The target was an acyltransferase from Oxalobacteraceae, or possibly one domain of it. Its binding site spanned helices, strands and loops, and mixed nonpolar side chains with charged ones. All structures were predicted, and the verdicts on binding were computed from them rather than measured.

Target sequence: MDRLVIPFTTRAEFQQHLASCLSRAQQTLQMFDPDYRIWEMGSSATDGQLRRFLQGGGRLQLVAHDGRQMERDAPRFLRLLKDYGHLIEVRRTSQQLRQLTDSFCIADQRDIVRRFHADHFRGEAVFNGPQDVQTSLERFLTIWIESQPGLYANSTGLSAS

Starting minibinder, 78 residues: SLLLVKLQFQGMLEDLKAWNRNADAGRRMAPDELESLIKRAEKQVRDVAQYDVFDPEKVRYLKESLARLEEARRAQRQ

Computed backbone of the complex, before any changes:
Amino acid sequence: MDRLVIPFTTRAEFQQHLASCLSRAQQTLQMFDPDYRIWEMGSSATDGQLRRFLQGGGRLQLVAHDGRQMERDAPRFLRLLKDYGHLIEVRRTSQQLRQLTDSFCIADQRDIVRRFHADHFRGEAVFNGPQDVQTSLERFLTIWIESQPGLYANSTGLSAS
Amino acid sequence: SLLLVKLQFQGMLEDLKAWNRNADAGRRMAPDELESLIKRAEKQVRDVAQYDVFDPEKVRYLKESLARLEEARRAQRQ
Repeated sequence: MDRLVIPFTTRAEFQQHLASCLSRAQQTLQMFDPDYRIWEMGSSATDGQLRRFLQGGGRLQLVAHDGRQMERDAPRFLRLLKDYGHLIEVRRTSQQLRQLTDSFCIADQRDIVRRFHADHFRGEAVFNGPQDVQTSLERFLTIWIESQPGLYANSTGLSAS
Repeated sequence: SLLLVKLQFQGMLEDLKAWNRNADAGRRMAPDELESLIKRAEKQVRDVAQYDVFDPEKVRYLKESLARLEEARRAQRQ
């Protein structure tokens, strides 16, 4: 399969390429965004794609600065965390990294959907580009090491609400 | 901190590569996004100058890309 590079400029284009990335993912998903507010992580479509991926034994790593919006708006994702907790790891960035404006999803170390700035929609999708993802993958791993559990508040207390 | 500057510099270089490809293809960036990118690049030039660990070739690429961004801004502001 040939390398494919797709620039995009709109919210809908980002969401379409993200859906394609999720549909192709088999082994690993690595995600970073300040708060995931335009990813529709709570939608039934995203839930179905993530469940297929997790049921196949895929592993998801997710990092954010702030988990409150997803916790409020994405109950289906919180259900996935409960159902597949052995395959999903979520982390919150340390304080020194909270200025980062990255937004990207890496699948299988070969596919990436990336916005250039989390406050804008413009970005680029690359499919079957293992060399194209290397910088973002190294970047994700560096962020991951500097991030800690606790993206969500005490889940027991929040489950009661 | 140096860790934050390293991460920001790495991300800045990737964004400049993408911008340069789009500019070579004749695609324009919206004026407010272009101004934001310029401000980020200017900050990065200042930040990397505070340390002596950054690859001089990559720092030169940043500075050359900033000059190109400034030229694009002038062309759009006519």

The binder's first helix supplied most of the starting interface, running from target L97 and L100 to target F116 and E124, while its second helix reached target R122. Each mutant made one swap in the incumbent, the best design so far.

## Mutant 1: M29->I

What M29->I did to predicted binding was strengthen it. In a binder loop, M29 had only grazed target R122, and the shorter, branched isoleucine made no steady target contact. Elsewhere, binder Q10 came to rest against target R139. These contacts did not clearly explain the gain. The swap was carried forward.

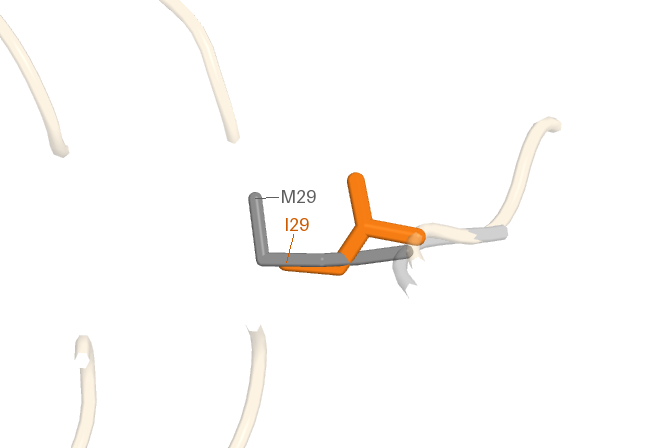
M29->I, with the old binder laid onto the new pose, the old side chain gray and the new one orange; target residues, blue in close-ups, are too distant to appear here. These views use one predicted model apiece and draw its polar contacts as dashes; the text counts only contacts that most of the models share.

## Mutant 2: E33->D

The E33->D mutant was predicted to keep about the affinity of the incumbent. On the binder's second helix, E33 had both lain against target R122 and formed a salt bridge with it. Aspartate, one methylene shorter, kept only the bridge, suggesting that the extra packing mattered little. E33 stayed.

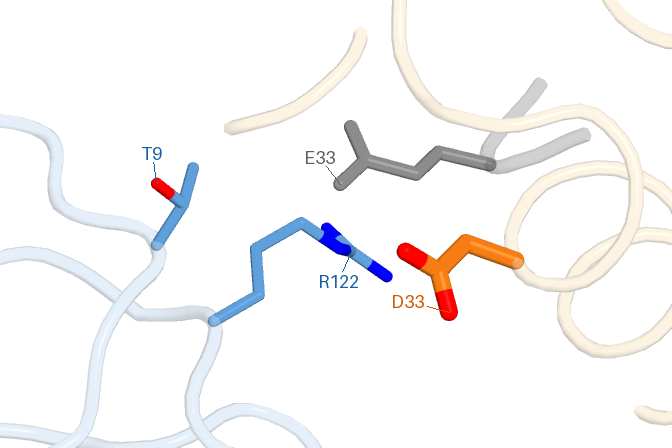
E33->D with target T9 and R122.

## Mutant 3: D15->E

As a result of D15->E, computed affinity increased greatly. On the binder's first helix, D15 had touched target F116 and formed a salt bridge with target R114. Glutamate kept the F116 contact but paired with target R122, while binder E14 took over R114 and gave up its hydrogen bond to target T135. Binder R40 met target H117 and neared the like charge of R122, and binder L7 lost touch with target I143.

The longer side chain probably let two neighboring acids each engage a target arginine. This mutant became the incumbent.

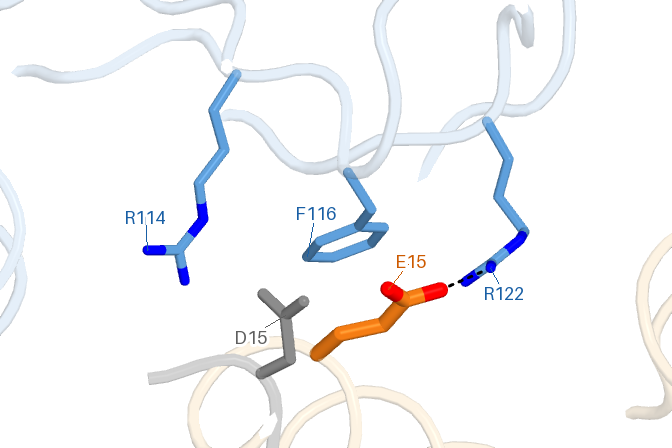
D15->E with target R114, F116 and R122.

## Mutant 4: L4->I

When binding was modelled for L4->I, the result was near parity with the incumbent. Early in the first helix, L4 had lain against target Q99 and L100. Isoleucine touched target L97 and L100, while binder L7 lost its contact with L97. One nonpolar isomer apparently served about as well as the other, and L4 was retained.

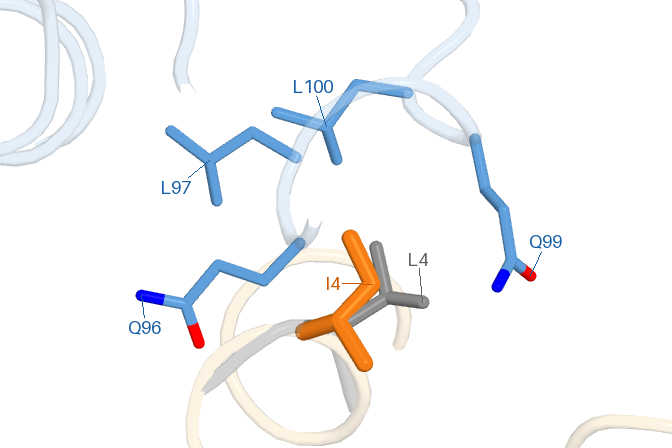
L4->I beside target Q96, L97, Q99 and L100.

## Mutant 5: I29->W

The model suggested that I29->W had little effect on recognition of the target. In the incumbent, loop residue I29 now leaned on target R122, and tryptophan did likewise. Binder S36 gained a hydrogen bond to target H120, but binder L7 and E14 lost contact with target L97 and T135, respectively, and binder E15 lost its salt bridge. Gains and losses may have offset each other. I29 stayed.

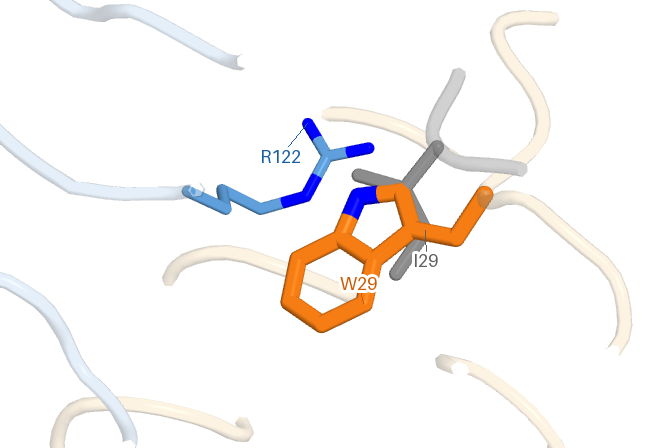
I29->W with target R122.

## Mutant 6: Q10->E

Q10->E left predicted binding about as it was. Midway along the first helix, Q10 had rested against target R139, which glutamate only brushed. An acid might be expected to pair with that arginine, but no salt bridge formed. Binder S36 again bonded to target H120, and the swap was not kept.

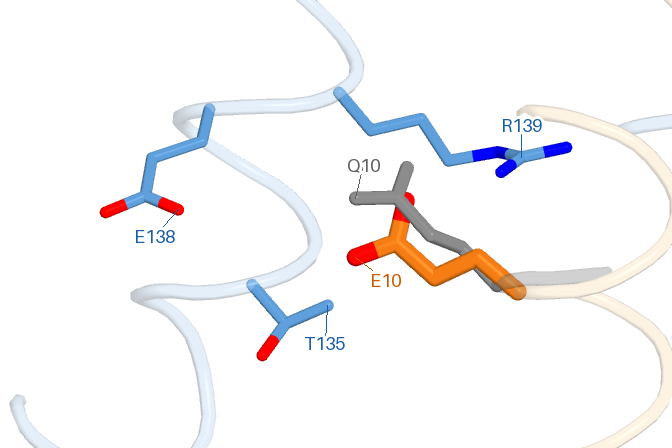
Q10->E near target T135, E138 and R139.

## Mutant 7: L7->P

The L7->P mutant was predicted to lose affinity for the target. L7 had nestled among target L97, L100, R139 and T142, with a backbone hydrogen bond to R139. Proline touched only L100 and R139 and lacked that bond. Binder S1 also lost its bond to target Q96, and binder L3 its contact with target L97. Farther along, binder E14 regained its bond to target T135, while binder R21 neared the like charge of target R3.

Proline offers less nonpolar surface and lacks an amide hydrogen, so it probably underfilled the site and disturbed the first helix. L7 stayed.

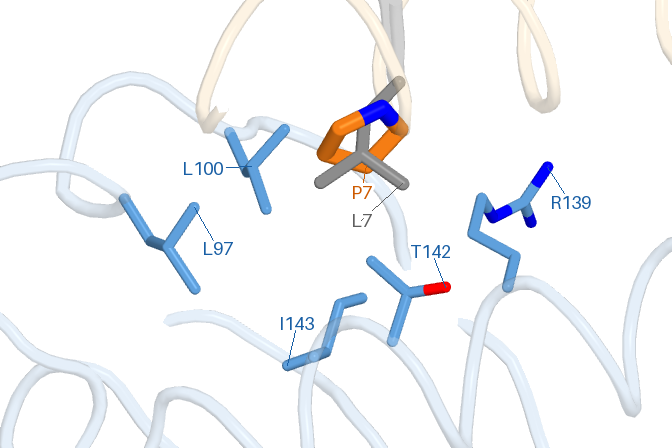
L7->P among target L97, L100, R139, T142 and I143.

## Mutant 8: E33->V

After E33->V, computed affinity roughly held. Valine gave up the second helix's salt bridge to target R122, but still touched that residue and also met target H120. The added packing may have compensated, or the bridge may have contributed little. The incumbent stood.

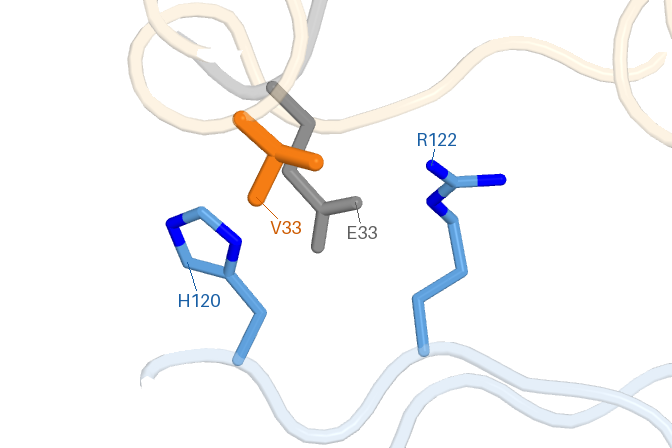
E33->V with target H120 and R122.

## Mutant 9: L7->W

Binding was modelled for L7->W, and the result was a large loss relative to the incumbent. Tryptophan kept leucine's contacts with target L100, R139 and T142, including the backbone hydrogen bond, but exchanged target L97 for I143. Binder S1 lost its bond to target Q96.

These modest changes did not fully explain so large a drop. The bulky ring may have fitted poorly in a space suited to leucine, which was retained.

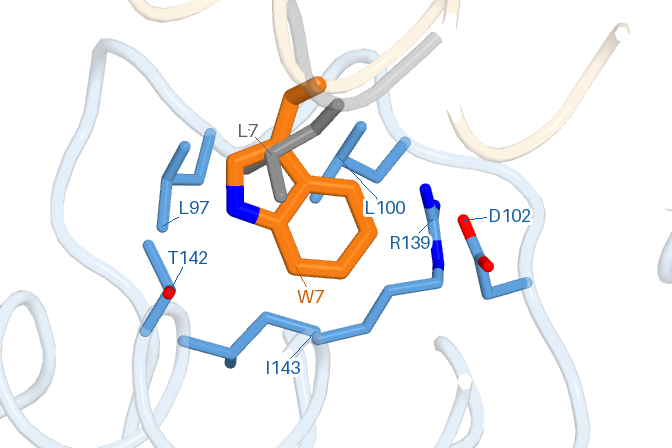
L7->W among target L97, L100, D102, R139, T142 and I143.

## Mutant 10: N22->D

The model suggested that N22->D scarcely affected recognition. Late in the first helix, N22 had only skimmed target P7, and aspartate had no steady partner. The new charge probably lay too far out to matter, and it was not carried forward.

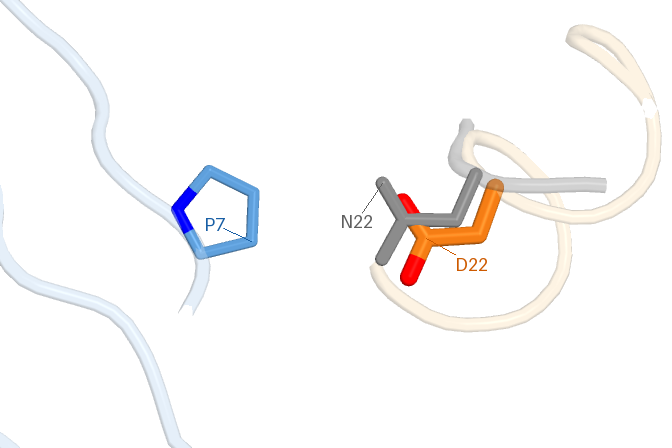
N22->D with target P7.

## Mutant 11: E15->Q

What E15->Q did to predicted binding was weaken it severely. Glutamine, similar in size but uncharged, still touched target F116 but lost the salt bridge to target R122. Binder E33 also stopped resting against R122, and binder R40 was no longer near it.

This pointed to the negative charge as important. Because I29->W had lost the same bridge without a penalty, the acid's value may have extended beyond one pairing to the generally positive surroundings. E15 stayed.

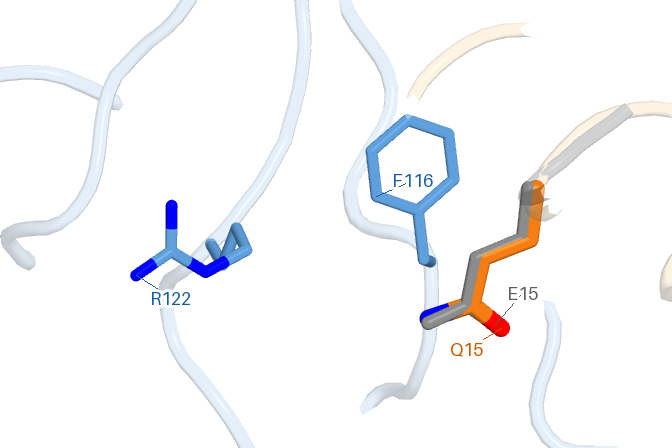
E15->Q with target F116 and R122.

## Mutant 12: L3->H

The L3->H mutant was expected to keep roughly the incumbent's affinity. Near the start of the first helix, L3 had touched target L97 and E146. Histidine kept only E146, adding a hydrogen bond to it. Binder S36 bonded to target H120, while binder S1 lost its bond to target Q96 and binder L7 its contact with L97. The exchanges seemed to balance, and L3 remained.

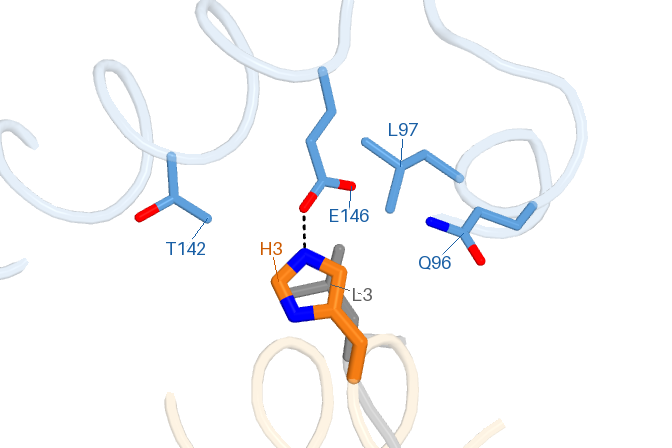
L3->H beside target Q96, L97, T142 and E146.

## Mutant 13: S1->N

With S1->N, modelled affinity held about level. The binder's terminal serine had formed a hydrogen bond with target Q96, and asparagine bonded to that residue's backbone. Binder S36 also bonded to target H120. Either small polar residue appeared adequate, and S1 stayed.

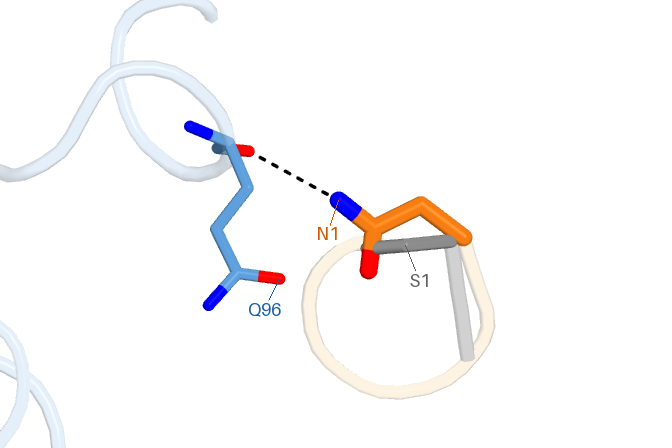
S1->N with target Q96.

## Mutant 14: R27->V

For R27->V, the binding calculation gave near parity with the incumbent. The binder's loop arginine had made only glancing contact with target P7, and valine made none consistently, so there was probably little to lose. The bond from binder S36 to target H120 recurred without evident benefit, and the swap was set aside.

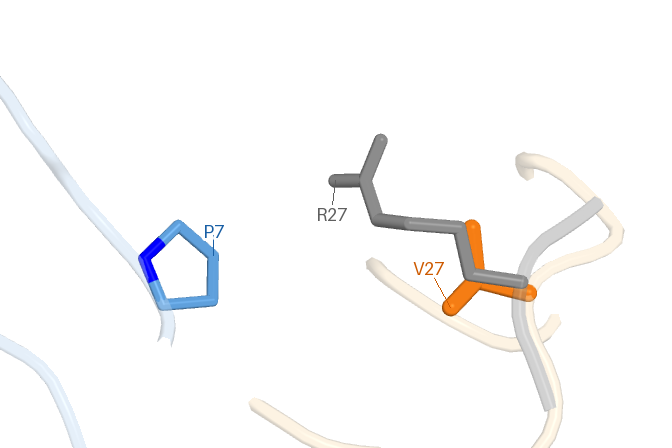
R27->V with target P7.

## Mutant 15: L3->E

The model suggested that L3->E left recognition essentially unchanged. Glutamate lost leucine's contact with target L97 and lay against target E146, like charge beside like charge. Binder S1 lost its bond to target Q96, binder L7 its contact with L97, and binder E14 its salt bridge to target R114. The contacts did not explain why this was tolerated. L3 was kept.

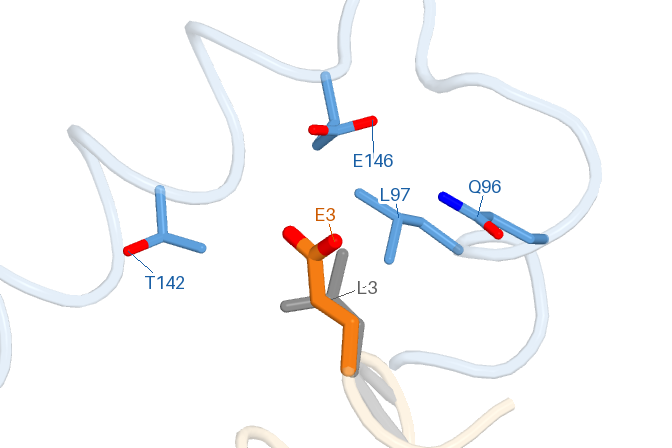
L3->E beside target Q96, L97, T142 and E146.

## Mutant 16: L4->K

The effect of L4->K on predicted binding was to weaken it. Lysine formed a hydrogen bond with target Q99 but lost leucine's packing against target Q99 and L100. Since isoleucine had kept the L100 contact and been tolerated, a polar bond was probably poor compensation for uncovering that nonpolar side chain. L4 stayed.

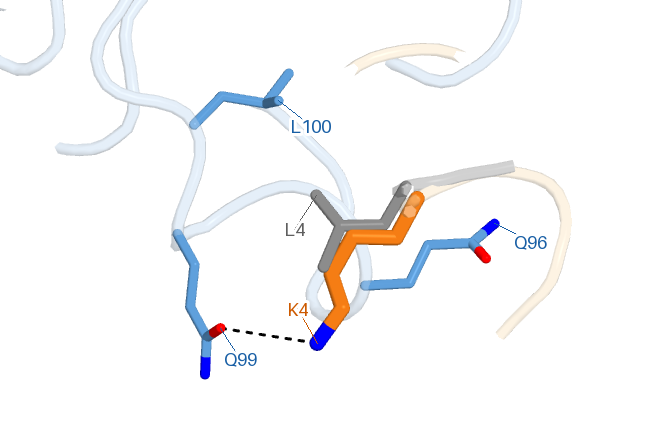
L4->K with target Q96, Q99 and L100.

## Mutant 17: A18->K

As a result of A18->K, computed affinity decreased. Like alanine, lysine touched target F116 from the first helix. It also formed a salt bridge with target E124, but binder R21 lost its own bridge there, and the new charge sat near target R114. Binder S36 gained packing and a hydrogen bond with target H120.

Lysine apparently replaced an existing ion pair while adding repulsion, and it was not kept.

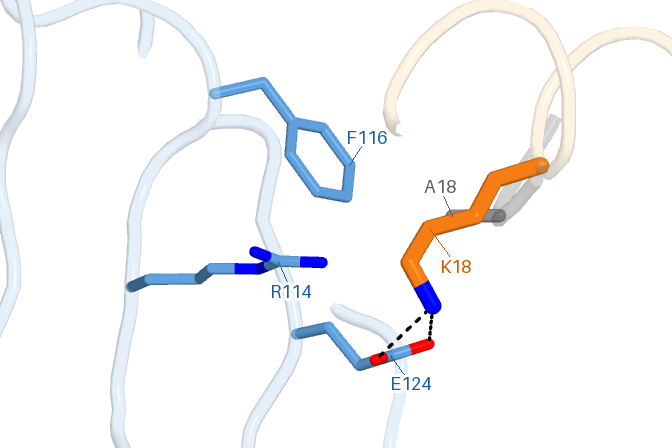
A18->K with target R114, F116 and E124.

## The resulting design

The best design carried M29->I and D15->E. It was predicted to bind far better than the starting binder, and its interface was modelled with confidence.

Final sequence: SLLLVKLQFQGMLEELKAWNRNADAGRRIAPDELESLIKRAEKQVRDVAQYDVFDPEKVRYLKESLARLEEARRAQRQ

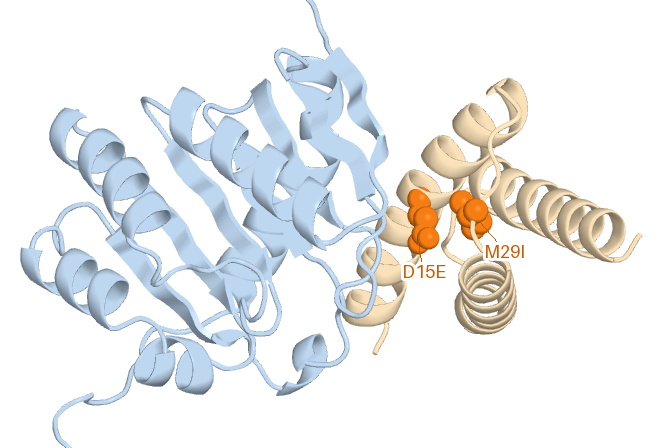
The final complex, with the target pale blue, the binder pale orange and the side chains that differ from the start as orange spheres.

For this target, the predictions favored a binder helix with a nonpolar stretch followed by an acidic one. They preferred leucine at binder position 7, among target L97, L100, R139 and T142, and leucine or isoleucine at position 4, against target L100. At position 15, near target F116 and R122, both the length and the charge of glutamate appeared to count. Alanine suited position 18 better than lysine, and isoleucine outdid methionine at loop position 29, where tryptophan did about as well. Binder positions 1, 3, 10, 22, 27 and 33 tolerated the swaps tried.

The predictions argued against proline or tryptophan at position 7, lysine at 4 or 18, and shortening or neutralizing the glutamate at 15.